The target is a DUF222 domain-containing protein from a Chloroflexota bacterium.

Target sequence: MFAVHDMLRTELAALDRGIGDPRPSALLRAELLAARKRVYETLHPSSRHGGAPGRAGGGKAPRCDRTSPPVRSHAADAALRTGLSERSIRQLVQIAEGIPASLRDLIRDTPLARRQRLLLEVARARLDPEEQRRRVGAALGRRSLAGT

Starting minibinder: MDDELERELIESFARLLAEGRSPEEVVERWRKLKERLLEEYRRRKGPGSPYHDLAFRARYAGVFAEQAEALEEAYR

A model of the two together, with the target as the first chain:
């Protein structure tokens, strides 16, 4: 149903405009990119799990059974559309996927929400919830002791 | 809360899909459902954040993608 795909493509375009806007916090941008990944993978199911982008182009001339044209991974597509590097996109998605929603809500209205590198350090502790909470607490409580 | 809005979105979509309308009419009503949900989201969040529309997209994009898949299956 082409009309549904057109609506999803419209959604991707709106997400891309928001991701390109410098005003949102790093946390909100991370959440927008994770949302973008979900929409993109719905439009292109073969791109899931890091995408297998090269498999679709293998020369199956026959109406190509069920394979549509080759598709990029989410990170590659988002980089083309937003101008961010693929590495930045993977880091931002890692932030949103690695920090539980309850903890993201705690962070949202704090200065930590703007600190992408620190958010990534929190996300990297995703397998150890106690350490993850400790990193958030440290970033909120002692970050500015050396302020000038 | 946002859980209430998500439930309303899911239930309203399920009713819309069961009504047997033409694909074009379903898509138009689905678009209007999303617009109503955004207006309610704005109302509940208040005038504080300039980024309500972006936060809405981040919060509900996955549900909309699942609904798009359901529409494609229903009208295949």
């Amino acid at each position: 149903m082409f009309a549904v795909h057109d609506m999803l493509r419209t959604e991707l375009a709106a997400l891309d405009r928001g991701i390109g806007d410098p005003r949102p916090s790093a946390l909100l941008r991370a959440e927008l990119l994770a949302a973008r990944k979900r929409v993109y993978e719905t439009l292109h199911p073969s791109s899931r799990h890091g995408g297998a982008p090269g498999r679709a182009g293998g020369g199956k001339a026959p109406r190509c059974d069920r394979t549509s044209p080759p598709v990029r991974s989410h990170a590659a597509d988002a980089a083309l559309r937003t101008g961010l590097s693929e590495r930045s996109i993977r880091q931002l998605v890692q932030i949103a996927e690695g920090i539980p929603a309850s903890l993201r809500d705690l962070i949202r209205d704090t200065p930590l929400a703007r600190r992408q590198r620190l958010l990534l350090e929190v996300a990297r502790a995703r397998l150890d919830p106690e350490e993850q909470r400790r990193r958030v607490g440290a970033a909120l409580g002692r970050r500015s002791l050396a302020g000038t | 809360m946002d859980d209430e809005l998500e439930r309303e979105l899911i239930e309203s979509f399920a009713r819309l899909l069961a009504e047997g309308r033409s694909p074009e009419e379903v898509v138009e009503r689905w678009r209007k459902l999303k617009e109503r949900l955004l207006e309610e989201y704005r109302r509940r969040k208040g005038p504080g954040s300039p980024y309500h529309d972006l936060a809405f997209r981040a919060r509900y994009a996955g549900v909309f993608a699942e609904q798009a898949e359901a529409l494609e299956e229903a009208y295949r």

Every structure and binding effect here is computed, not measured.

## Step 1: Position 31

We mutate Arg31 to Lys in the binder's second helix, and the design ranks about the same. Arginine only grazes the target's Met7, while lysine rests against it. Both are long and positively charged, so they seem interchangeable here. We keep the starting design as the baseline.

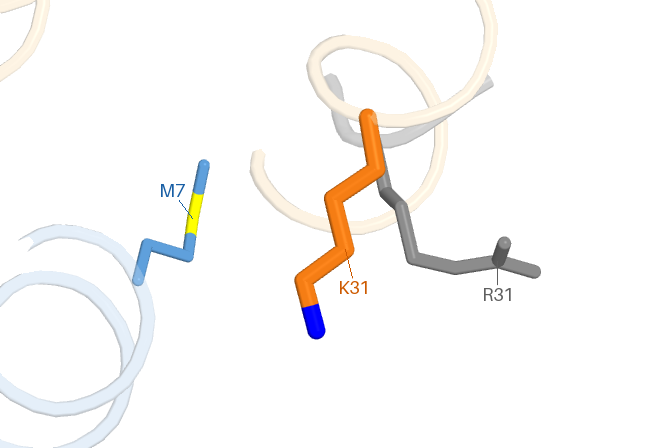
Arg31 to Lys beside the target's Met7, with the old side chain gray, the new one orange and target residues blue. Each close-up shows one of several predicted models, with close polar atoms joined by dashes; the text counts only contacts that most of the models share.

## Step 2: Position 71

In the third helix, we change Leu71 to Ile, which is predicted to bind better. Leucine touches the target's Val4, and isoleucine reaches Met1 as well. Elsewhere, binder Ala65 meets target Val39, while binder Val27 loses target Met7. Branching closer to the backbone may suit this hydrophobic patch. Ile71 joins the baseline.

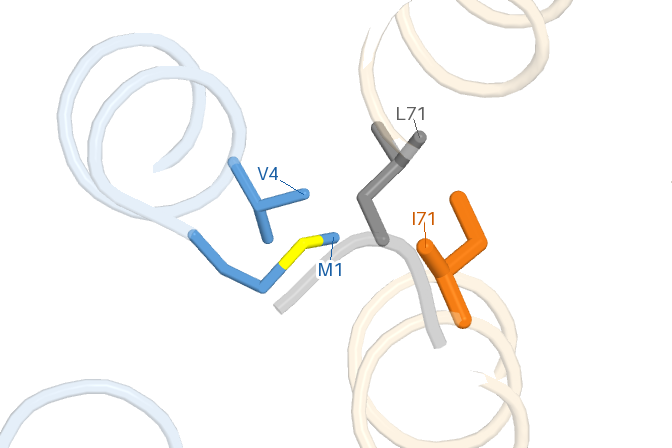
Leu71 to Ile, with the target's Met1 and Val4.

## Step 3: Positions 66 and 69

Next come Glu66 to Arg and Glu69 to Phe, and the predicted effect is negative. Both glutamates form salt bridges with the target's Arg38, and Glu69 also pairs with its Arg48 and hydrogen-bonds to its Thr42. Afterwards, only Phe69's packing against Thr42 remains. Removing acids from a basic patch is the likely cost, so we keep both glutamates.

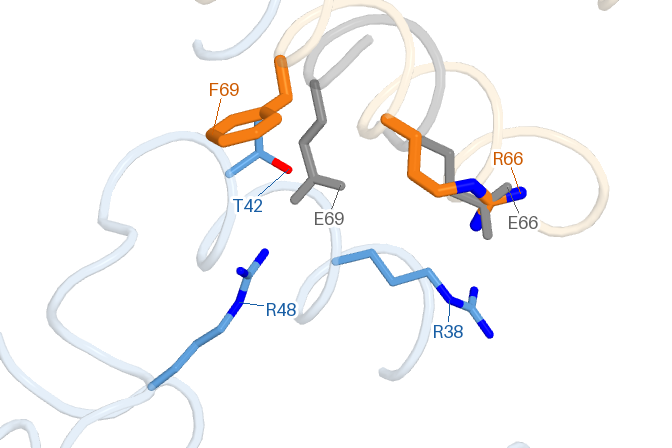
Glu66 to Arg and Glu69 to Phe, with the target's Arg38, Thr42 and Arg48.

## Step 4: Positions 27 and 71

With Val27 to Tyr and Ile71 to Asn, the design ranks far worse. In the baseline, Val27 lies against the target's Ala3, and Ile71 against its Met1 and Val4. The variant has no reliable binding pose. Tyrosine may crowd this patch, or asparagine may be too polar for it. Neither stays.

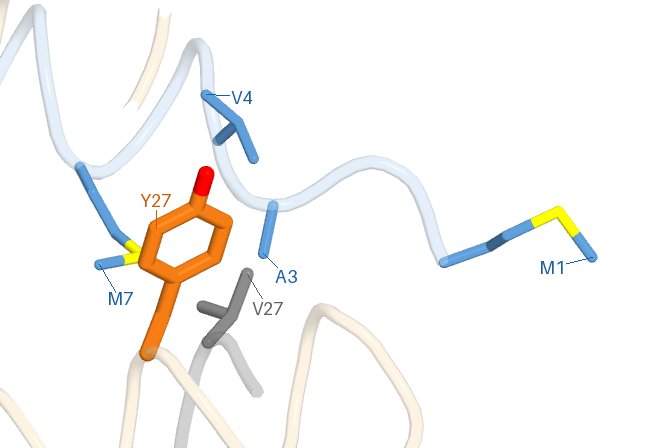
Val27 to Tyr, with the target's Met1, Ala3, Val4 and Met7.

## Step 5: Positions 58 and 64

We try Ala58 to Asn with Phe64 to Tyr, and the pair is predicted to bind much worse. Ala58 normally nestles against the target's Glu31 and Leu32, while Phe64 brushes its Glu11. The variant cannot be placed with confidence. Both mutations add size and polarity, and either could be responsible. The baseline stands.

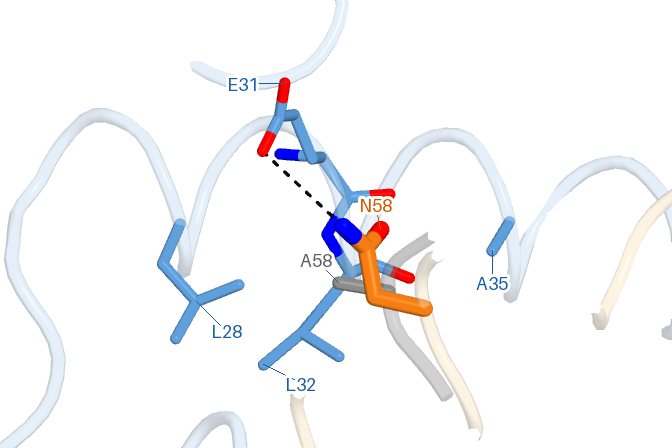
Ala58 to Asn, with the target's Leu28, Glu31, Leu32 and Ala35.

## Step 6: Positions 58 and 66

For Ala58 to Phe and Glu66 to His, the predicted effect is strongly negative. No dependable pose emerges. A ring may not fit where alanine meets the target's Glu31 and Leu32, and histidine cannot replace the negative charge facing its Arg38. We discard both.

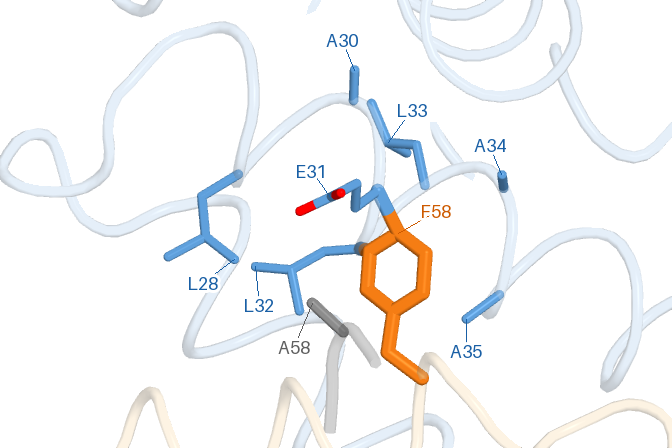
Ala58 to Phe, with the target's Leu28 and the stretch from Ala30 to Ala35.

## Step 7: Positions 66 and 75

Glu66 to Lys, together with Tyr75 to Ser, ranks worse. Lysine gives up the salt bridge to the target's Arg38 and finds no lasting partner. Serine, like tyrosine, only skims the target's Met1. As in step 3, a positive charge near Arg38 is a plausible cause, though it is not tested alone. We keep the baseline.

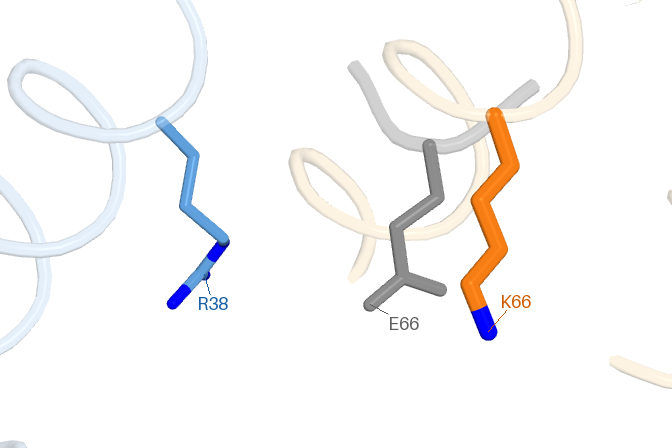
Glu66 to Lys, with the target's Arg38.

## Step 8: Position 51

Now we mutate Tyr51 to Glu, and the predicted effect is positive. Tyrosine leans on Arg23 in a target loop, whereas glutamate hardly touches it. The backbone of binder Gly62 gains a hydrogen bond to target Arg38, and binder Pro23 loses target Met1. The local contacts don't explain the gain, although longer-range attraction to Arg23 might. We carry Glu51 forward.

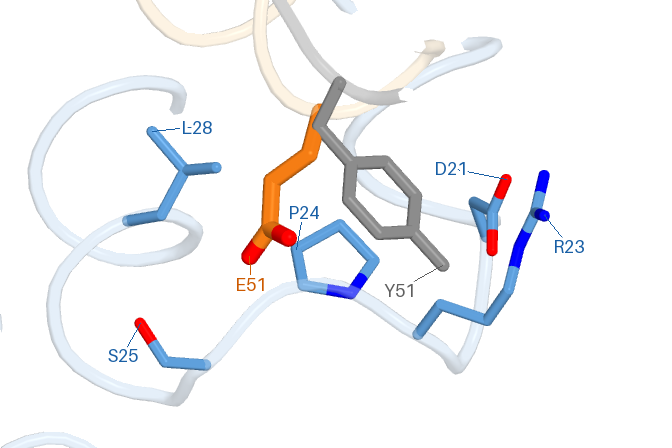
Tyr51 to Glu, with the target's Asp21, Arg23, Pro24, Ser25 and Leu28.

## Step 9: Position 34

Lys34 to Asn, in the second helix, is predicted to bind about as well as the baseline. The salt bridge to the target's Glu11 disappears, and asparagine makes no stable contact. Meanwhile, binder Ala61 settles against that glutamate, and binder Phe64 against target Met7 and Leu8. Either the bridge matters little or this packing compensates. Lysine stays for now.

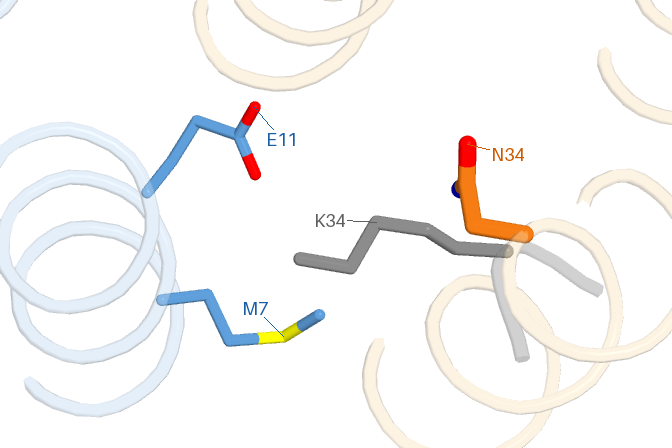
Lys34 to Asn, with the target's Met7 and Glu11.

## Step 10: Positions 34 and 50

We combine Lys34 to Tyr with Pro50 to His, and the design ranks better. Tyrosine replaces the salt bridge to the target's Glu11 with a hydrogen bond and packing. Position 50 trades a faint touch on target Arg23 for one on Asp21. The Ala61 and Phe64 contacts from step 9 reappear. Tyrosine's combination of ring and hydroxyl may be what helps, but we cannot separate the mutations. Both enter the baseline.

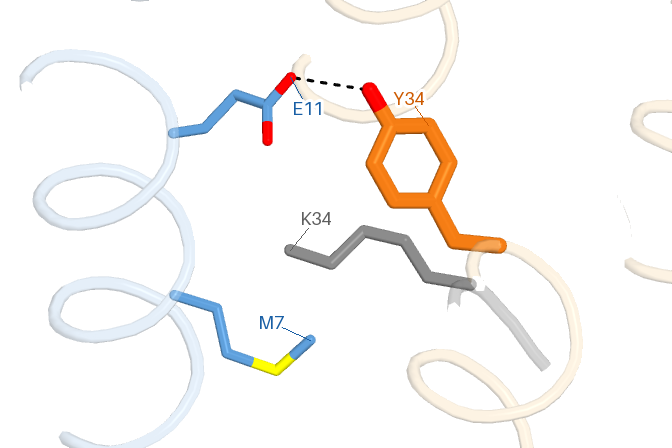
Lys34 to Tyr, with the target's Met7 and Glu11.

## Step 11: Positions 58 and 61

Ala58 to Leu with Ala61 to Glu is predicted to bind far worse. The variant has no trustworthy pose. Leucine may overfill the space by the target's Glu31 and Leu32. Ala61 sits against the target's Glu11, so an acid there could be repelled. We retain both alanines.

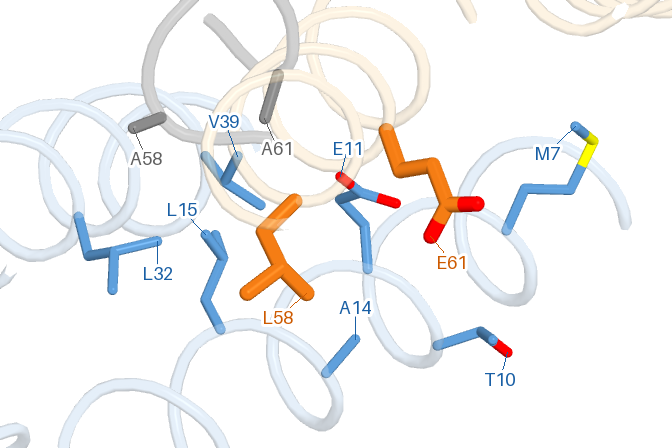
Ala58 to Leu and Ala61 to Glu, laid onto the baseline's pose, with target residues including Glu11, Leu15 and Leu32.

## Step 12: Positions 16, 61 and 65

Here we make Leu16 to Ile, Ala61 to Val and Ala65 to Leu, and the predicted effect is positive. Position 16, in the first helix, has no persistent target contact either way. Position 61 shifts from the target's Glu11 to its Ala35. Leu65 keeps alanine's contact with target Val39 and extends to Arg38 and Thr42.

Fuller hydrophobic packing probably outweighs the losses, which include binder Glu66's salt bridge to Arg38. No single mutation can claim the credit, and all three go forward.

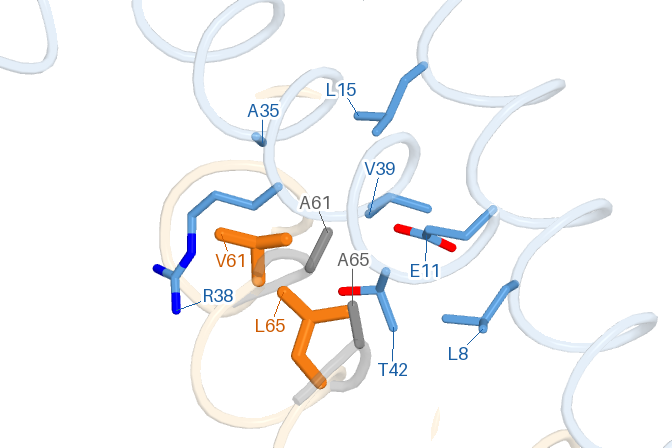
Ala61 to Val and Ala65 to Leu, with target residues including Glu11, Ala35, Arg38, Val39 and Thr42.

## Step 13: Position 64

On its own, Phe64 to Trp ranks worse. Phenylalanine now contacts the target's Met7, Leu8, Glu11 and Val39, and tryptophan loses Val39. Binder Ile71 also leaves target Met7, and binder Glu72 loses its hydrogen bond to the backbone of target Met1. The larger ring seems to disturb a close fit, so we keep phenylalanine.

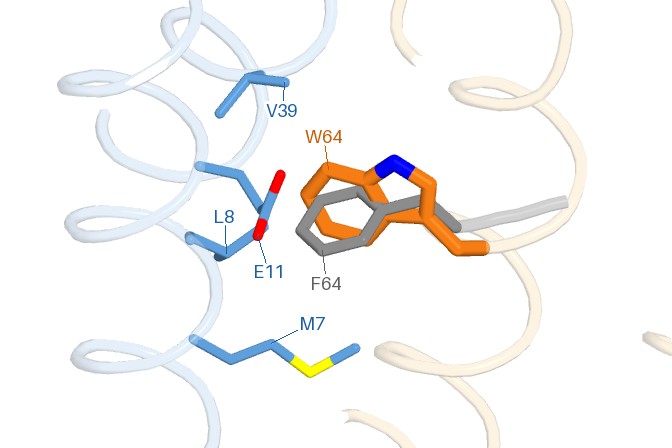
Phe64 to Trp, with the target's Met7, Leu8, Glu11 and Val39.

## Step 14: Positions 23 and 50

Pro23 to Asp plus His50 to Tyr is predicted to bind much worse. Aspartate swaps packing on the target's Met1 for a hydrogen bond to its backbone. In this baseline, His50 hydrogen-bonds to target Asp21 and touches Arg23. Tyrosine keeps both and reaches Pro24.

These local contacts hardly explain the drop. It may arise at the target's Glu11, where binder Tyr34 loses contact and binder Arg57 loses its packing. We drop both mutations.

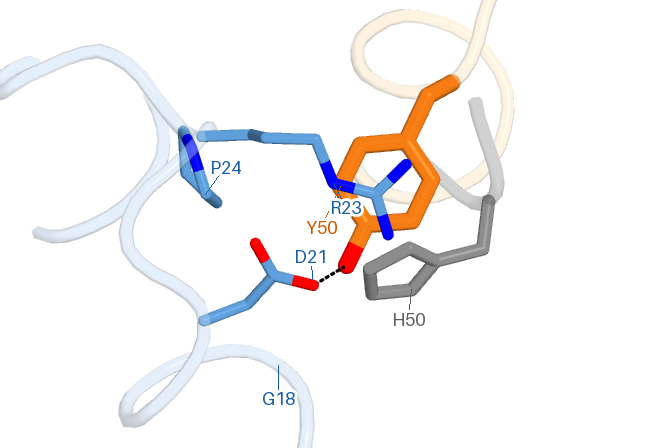
His50 to Tyr, with the target's Gly18, Asp21, Arg23 and Pro24.

## Step 15: Positions 50 and 68

We test His50 to Trp and Ala68 to Leu, with a strongly negative predicted effect. Tryptophan lies on the target's Arg23 and Pro24 but lacks the hydrogen bond to Asp21. Leucine extends alanine's contact with target Met7 to Val4 and Leu8. However, its neighbours Phe64 and Ile71 lose target Val39 and Met7, respectively, which suggests the added bulk pries the surfaces apart. The baseline holds.

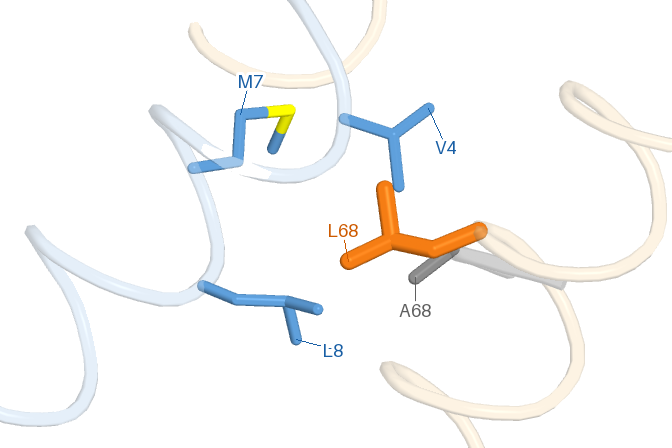
Ala68 to Leu, with the target's Val4, Met7 and Leu8.

## Step 16: Positions 58, 65 and 71

The combination of Ala58 to Pro, Leu65 to Lys and Ile71 to Thr ranks far worse. Its placement on the target is uncertain. Proline may kink the third helix, lysine brings positive charge towards target Arg38 and Val39, and threonine offers less hydrophobic surface to target Val4 and Met7. Any could be at fault, and none is kept.

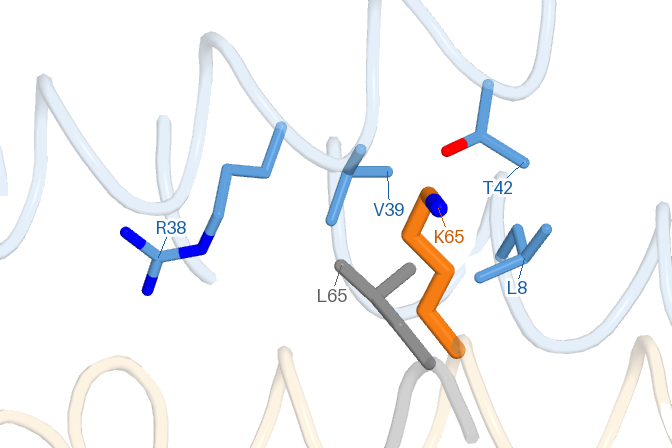
Leu65 to Lys, with the target's Leu8, Arg38, Val39 and Thr42.

## Step 17: Positions 55 and 72

With Ala55 to Lys and Glu72 to Gln, the predicted effect is neutral. Lysine packs against the target's Leu28, which alanine scarcely reaches. Glutamine gives up the hydrogen bond and packing at target Met1 and touches Val4 instead. These changes may be minor, or they may cancel. We leave the baseline as it is.

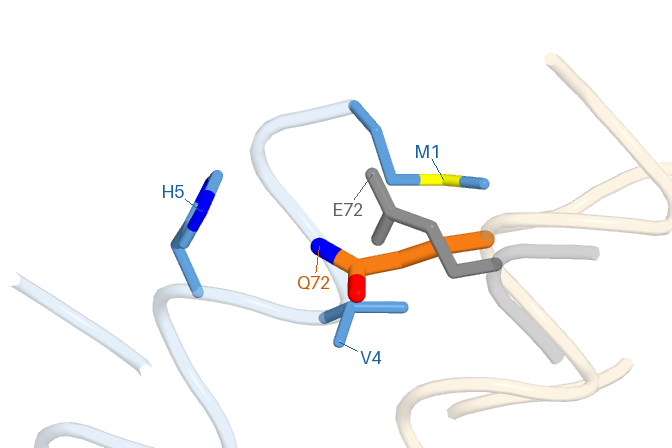
Glu72 to Gln, with the target's Met1, Val4 and His5.

## What this target wants

The best design comes from step 12. It carries Ile16, Tyr34, His50, Glu51, Val61, Leu65 and Ile71, and is predicted to bind far better than the start, with a confidently modelled interface.

Final sequence: MDDELERELIESFARILAEGRSPEEVVERWRKLYERLLEEYRRRKGPGSHEHDLAFRARYVGVFLEQAEAIEEAYR

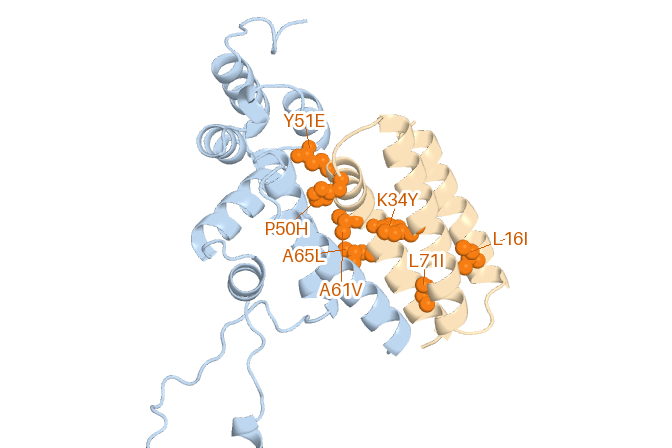
The final complex, with the target pale blue, the binder pale orange and the mutated side chains as orange spheres.

The predictions favor closely fitted hydrophobic side chains along the binder's third helix. Phe64 and Ile71, supported by Val27 and Trp30 from the second helix, cover the target's patch around Val4, Met7 and Leu8. Val61 and Leu65 cover the target's Ala35 and Val39, and Leu54 meets its Gly18 and Leu32.

Around this core, the favored design matches the target's polar groups. Binder Tyr34 and Arg57 engage target Glu11, binder His50 hydrogen-bonds to target Asp21, and binder Arg59 pairs with target Asp105. Glutamate is preferred to tyrosine at binder position 51, near target Arg23, and acids appear suitable at 66 and 69, near target Arg38.

The predictions argue against tryptophan at binder position 64. More tentatively, since these mutations only come in combinations, they favor keeping alanine at 58 and 68, and avoiding larger rings at 50, polar side chains at 71, and positive charge facing the target's Arg38.